Scientist: The target is an integron-associated effector binding protein domain-containing protein from Bacilli.

Target sequence: MTTYSIKTISENYKMTAFGVSFDDYNDWAGNAAKTAAKKAEITENGQLAELLALADGQEYQINYNLDGKPWRGFGVMGEFNVEGAVVLDFLAGDYLVVPGTGADKDRLADEITGKVFGGLIQEITEYKYVGPGNSTFVKANETGEFYGEMWLRVIKVEKN

Starting minibinder: SRRREERKERAIKALLNLVADAADEIFGEGNPISFWLRNLAEEPNPIMIFDFYFFFQWLFESMPDSPKVEKLKELRGKLVEVTVS

Computed backbone of the complex, before any changes:
Amino acid sequence: MTTYSIKTISENYKMTAFGVSFDDYNDWAGNAAKTAAKKAEITENGQLAELLALADGQEYQINYNLDGKPWRGFGVMGEFNVEGAVVLDFLAGDYLVVPGTGADKDRLADEITGKVFGGLIQEITEYKYVGPGNSTFVKANETGEFYGEMWLRVIKVEKN
Amino acid sequence: SRRREERKERAIKALLNLVADAADEIFGEGNPISFWLRNLAEEPNPIMIFDFYFFFQWLFESMPDSPKVEKLKELRGKLVEVTVS
Repeated sequence: MTTYSIKTISENYKMTAFGVSFDDYNDWAGNAAKTAAKKAEITENGQLAELLALADGQEYQINYNLDGKPWRGFGVMGEFNVEGAVVLDFLAGDYLVVPGTGADKDRLADEITGKVFGGLIQEITEYKYVGPGNSTFVKANETGEFYGEMWLRVIKVEKN
Repeated sequence: SRRREERKERAIKALLNLVADAADEIFGEGNPISFWLRNLAEEPNPIMIFDFYFFFQWLFESMPDSPKVEKLKELRGKLVEVTVS
């Protein structure tokens, strides 16, 4: 049984992120490597640290439908004019909030993604995921492990 | 155009069912992945198709290579390609 909650965000909001799109959707290993390489690049050249400092220091991993295409990125809450980053729109409404814990900071967001889209979203028939994307933060807890939450916008399915 | 969007939707529905068939070959009849893909085929949702791509990316990291897995990878990639077109 996977734990989740429904929370309401009252206003549209924005995130600013660096990320990648993909050229060949059949190149599964190459696309994973492209994502990892982008994360490494922005970490090593200081761009991610600078973006974090503009916001509240919380990093998010983002899956987004950008101009009709799958896009994956790493960013912050808020709108910032940063070269090489994009500003992503997120909508007010009800959000499915899915927590997770793990020992590996760099893998926890992907593990939560897998649990959500590998089972949980099929089990929750009262709600429908409507996008345009989702976000996951990960942070250290007091025991040196990591805690994260994926947030994805939903609408209630009306059956009446 | 409306005609192009209708052809695209028909192609997406067909591909979703083919991906489900390929998943049956790997995971057996009655597996939840195939069930969900067939439900999605009844009313396709591009956002779900895109996030399901990332689920499969995560899943494939743990799967051994085989002709059945390669077919699933190909069909799933083509599904996204058509969806973005």

All structures and shifts in binding here are computed, not measured. What does changing the binder's Y to L at position 53 do?

Colleague: It is expected to reduce affinity sharply. Y53 lies against the target's Y25 and W28, hydrogen bonding to N31 and the Y25 backbone. With leucine, the binder cannot be placed reliably, so the ring, its bonds or both may matter.

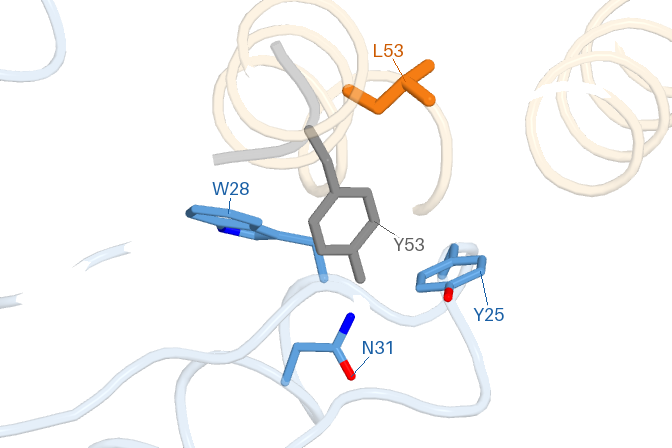
Y to L at position 53, with the old side chain gray, the new one orange, and target Y25, W28 and N31 blue. In every panel, a dashed line is a polar contact in that particular model; the description keeps to bonds found in a majority of the models.

Scientist: What about E to L at position 74 with E to F at position 81?

Colleague: That variant is predicted to bind more weakly. The glutamates only graze the target's N26 and Y25, respectively, and no dependable structure emerges to explain the loss.

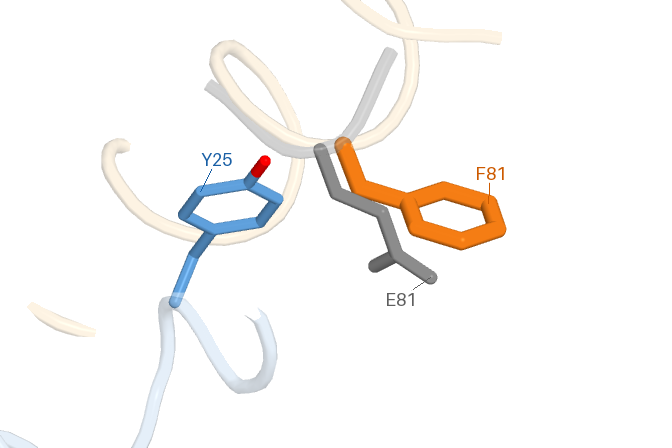
E to F at position 81, beside target Y25.

Scientist: And F to Q at position 35?

Colleague: Predicted affinity stays about level. F35 has no steady partner, and glutamine merely brushes the target's Q122. A new salt bridge elsewhere, from binder E43 to target K128, brings no evident benefit.

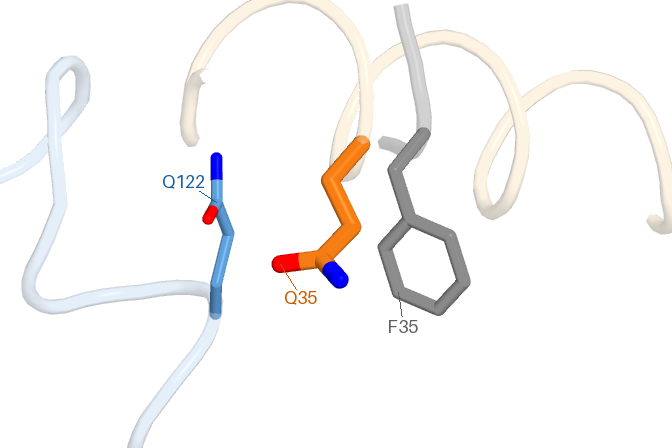
F to Q at position 35, near target Q122.

Scientist: How about W to S at position 36 with E to K at position 74?

Colleague: Together they are expected to enhance affinity, and this variant becomes the template for further changes. Serine keeps tryptophan's contact with the target's Q122 and adds a hydrogen bond, while position 74 still skims target N26. A hydroxyl may suit that glutamine, but neither change can be credited alone.

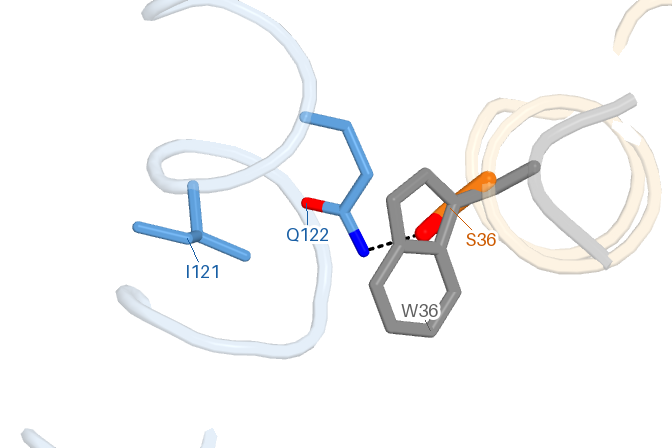
W to S at position 36, with target I121 and Q122.

Scientist: What happens with F to W at position 54?

Colleague: Binding is far less likely, by the model. F54 nestles among the target's F22, N63, P70, W71 and R72. Tryptophan yields no trustworthy arrangement, perhaps because its double ring is the wrong shape for that pocket.

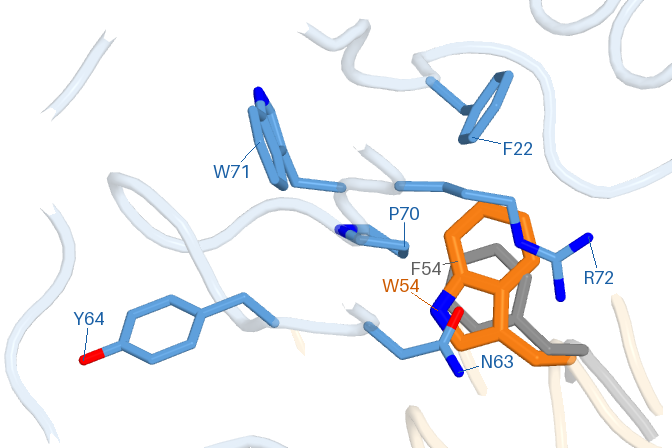
F to W at position 54, among target F22, N63, P70, W71 and R72.

Scientist: And G to I at position 77?

Colleague: It is expected to hurt badly. This glycine in the fourth helix sits just within reach of the target's Y25, N26 and W28. Isoleucine leaves the binder's placement uncertain, suggesting too little room for a bulky side chain.

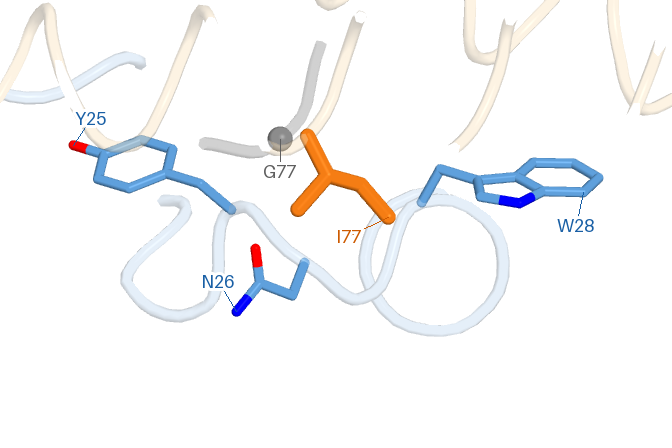
G to I at position 77, facing target Y25, N26 and W28.

Scientist: What does I to D at position 47 give?

Colleague: The variant is predicted to bind more tightly and becomes the template. In the third helix, isoleucine rests on the target's Y129 and G131, whereas aspartate hydrogen bonds to its N65. That polar pairing may explain the gain, though binder P32 also picks up target G119.

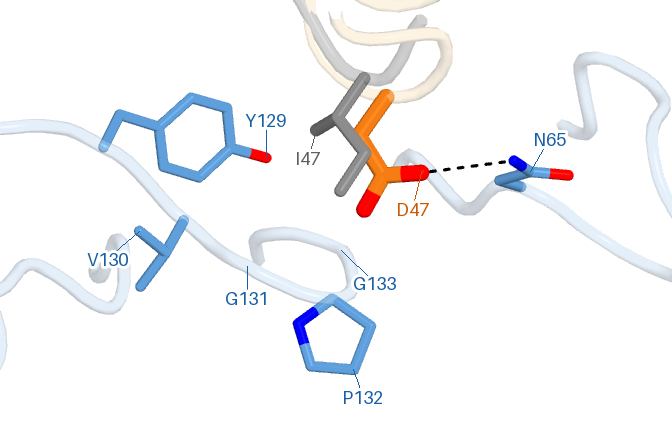
I to D at position 47, with target N65, Y129 and G131.

Scientist: And R to I at position 76?

Colleague: That is expected to enhance affinity greatly, so it joins the template. Both residues lean on the target's W28. Plausibly, a compact hydrophobic side chain covers that ring better than a flexible, charged one.

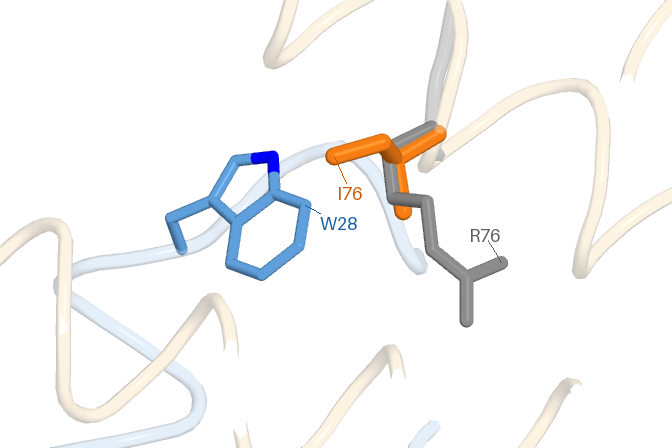
R to I at position 76, against target W28.

Scientist: What about K to G at position 74?

Colleague: Little difference is predicted, and lysine stays. Either residue hardly reaches the target's N26, so the lysine side chain seems to contribute little.

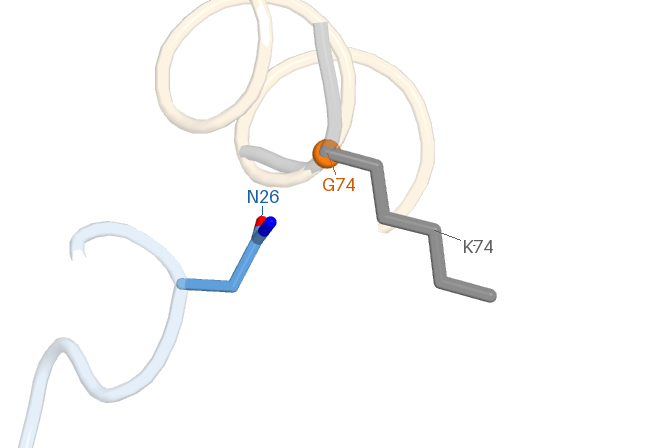
K to G at position 74, near target N26.

Scientist: Suppose S to Y at position 36 comes with N to F at position 45?

Colleague: The pair is expected neither to help nor to hurt. Tyrosine meets the target's Q122 without serine's hydrogen bond, and loop position 45 goes from grazing target Y129 to lying on Y129 and V130. Contacts lost by the binder's P32, F35 and F52 may offset that.

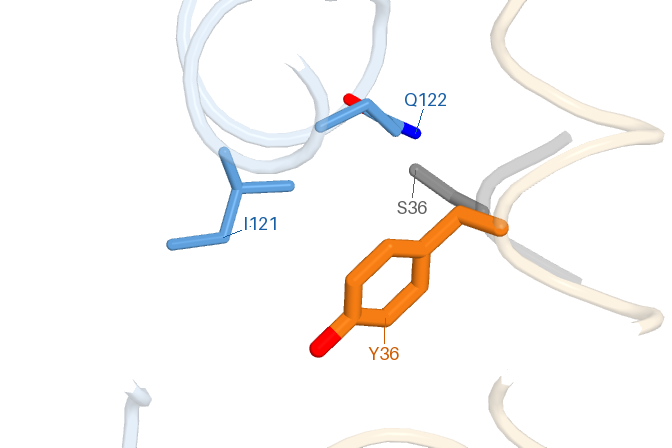
S to Y at position 36, with target I121 and Q122.

Scientist: And F to W at position 50 with K to W at position 73?

Colleague: This variant is predicted to bind much more weakly. W50 keeps the target's N65, K69 and P70 but loses G68, and hydrogen bonds to N65 while binder D47 stops doing so. W73 still touches target W28 but lacks K73's backbone hydrogen bond. Either large ring might disturb the fit.

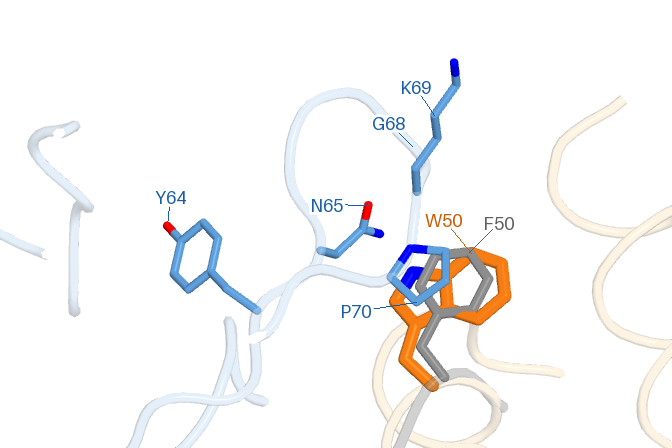
F to W at position 50, with target N65, G68, K69 and P70.

Scientist: How does V to M at position 80 fare?

Colleague: Modelled affinity is essentially unchanged. Both hydrophobic side chains cover the target's Y25 and P70. Binder E81 gains a hydrogen bond to target N26 but approaches the like-charged D24, effects that may cancel.

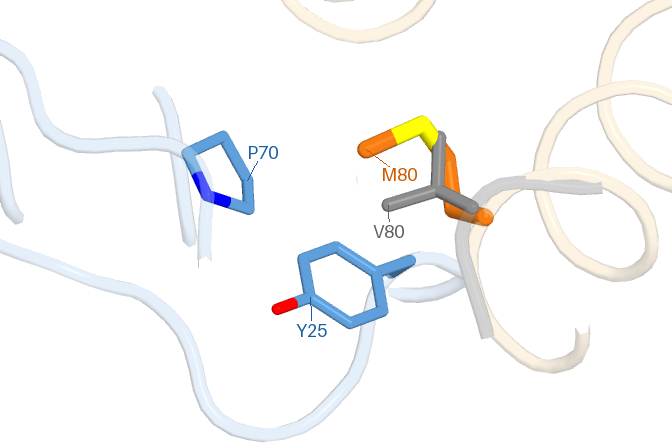
V to M at position 80, against target Y25 and P70.

Scientist: What of S to T at position 36 with Y to F at position 53?

Colleague: Binding is about as likely as before, by the model. Threonine loses the hydrogen bond to the target's Q122. F53 gives up tyrosine's hydrogen bonds but stays against target F22, Y25 and W28 and adds P70. Given the leucine result, the ring appears to matter more than the hydroxyl.

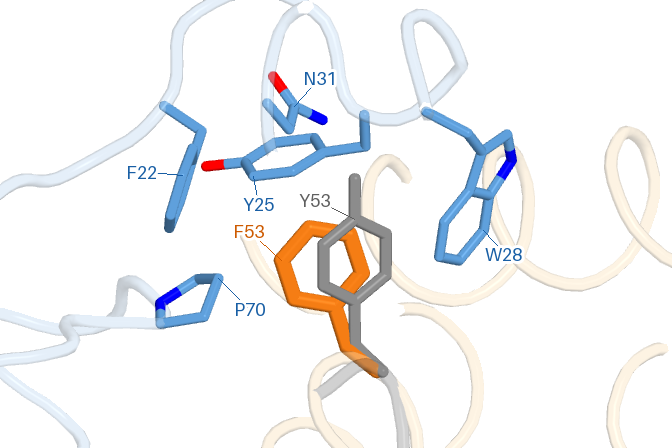
Y to F at position 53, among target F22, Y25, W28, N31 and P70.

Scientist: And P to T at position 32?

Colleague: No real shift in affinity is expected. Proline sits over the target's G118 and G119, while threonine hydrogen bonds to the G118 backbone. Binder S36 loses its bond to target Q122, possibly making an even trade.

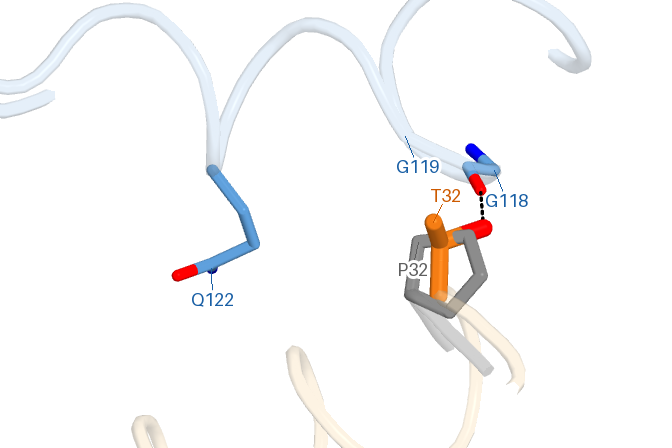
P to T at position 32, near target G118, G119 and Q122.

Scientist: What about F to L at position 50 with F to I at position 54?

Colleague: They are expected to reduce affinity severely. L50 loses the target's G68, and I54 retains only target R72 from the pocket F54 fills. The smaller side chains probably leave gaps, though their effects cannot be separated.

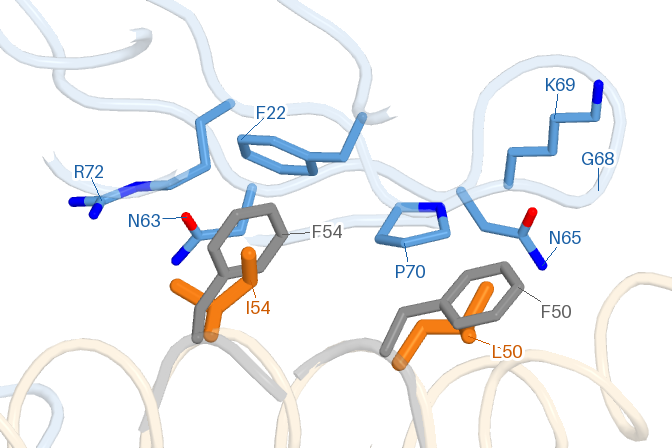
F to L at position 50 and F to I at position 54, with target F22, N63, N65, G68, K69, P70 and R72.

Scientist: And S to E at position 36 with V to A at position 80?

Colleague: The variant is predicted to bind about as tightly as the template. Glutamate lies along the target's I121 and Q122 without serine's hydrogen bond, and alanine keeps target Y25 but loses P70. Both positions seem tolerant.

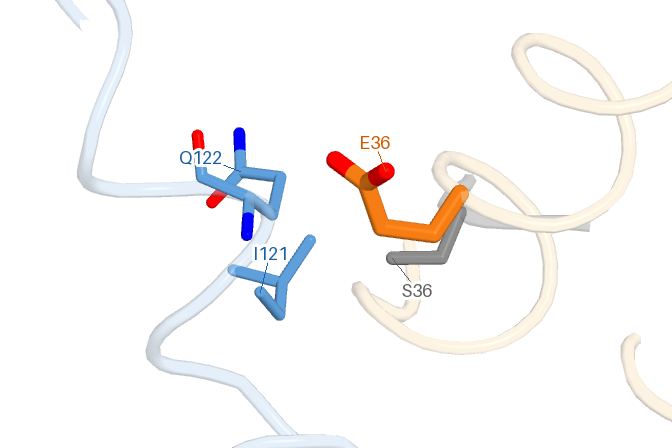
S to E at position 36, beside target I121 and Q122.

Scientist: What does G to L at position 77 do?

Colleague: It is expected to hurt. Leucine presses on the target's Y25 and N26, which glycine only skirts, but the hydrogen bonds from binder Y53 to target Y25 and binder K73 to target W28 disappear. Bulk here may wedge the surfaces apart, consistent with the isoleucine result.

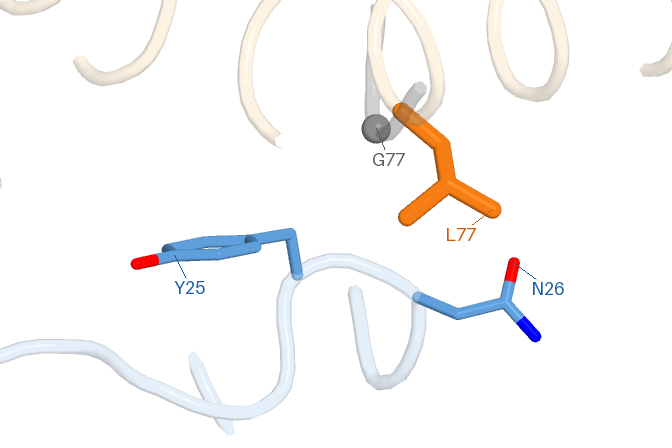
G to L at position 77, facing target Y25 and N26.

Scientist: Which design comes out best overall?

Colleague: The one carrying W to S at position 36, I to D at position 47, E to K at position 74 and R to I at position 76. It is predicted to bind far more tightly than the start, with a confidently modelled interface.

Its sequence: SRRREERKERAIKALLNLVADAADEIFGEGNPISFSLRNLAEEPNPDMIFDFYFFFQWLFESMPDSPKVEKLKKLIGKLVEVTVS

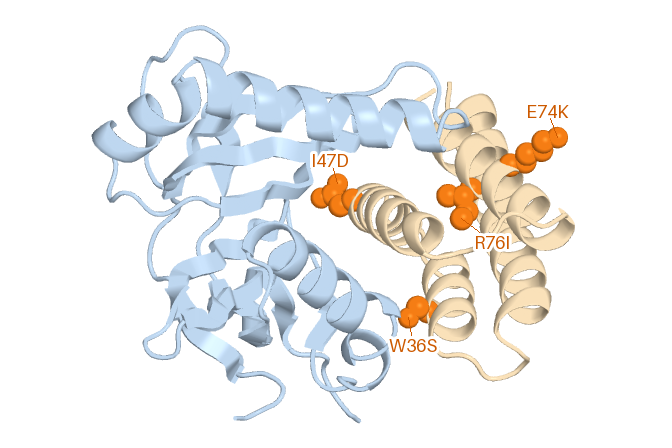
The final complex, with the target pale blue, the binder pale orange and side chains that differ from the start as orange spheres.

Scientist: So what does this target want from a binder?

Colleague: The predictions favor an aromatic face on the binder's third helix: F50 along the target's N65 and P70, F54 in the pocket between target F22 and R72, and Y or F at position 53 against target Y25 and W28. On that helix, they also favor D47 hydrogen bonding to target N65. Binder D51 bonds to target Y129 and N134, though no variant tests it.

In the fourth helix, they favor hydrophobic I76 against the target's W28 and glycine at position 77. Binder positions 32, 35, 36, 45, 74 and 80 accept some variety. The changes to avoid, by the model, are bulk at 77, loss of the ring at 53, and replacements that enlarge or shrink the rings at 50 and 54, although only tryptophan at 54 isolates either of those two positions.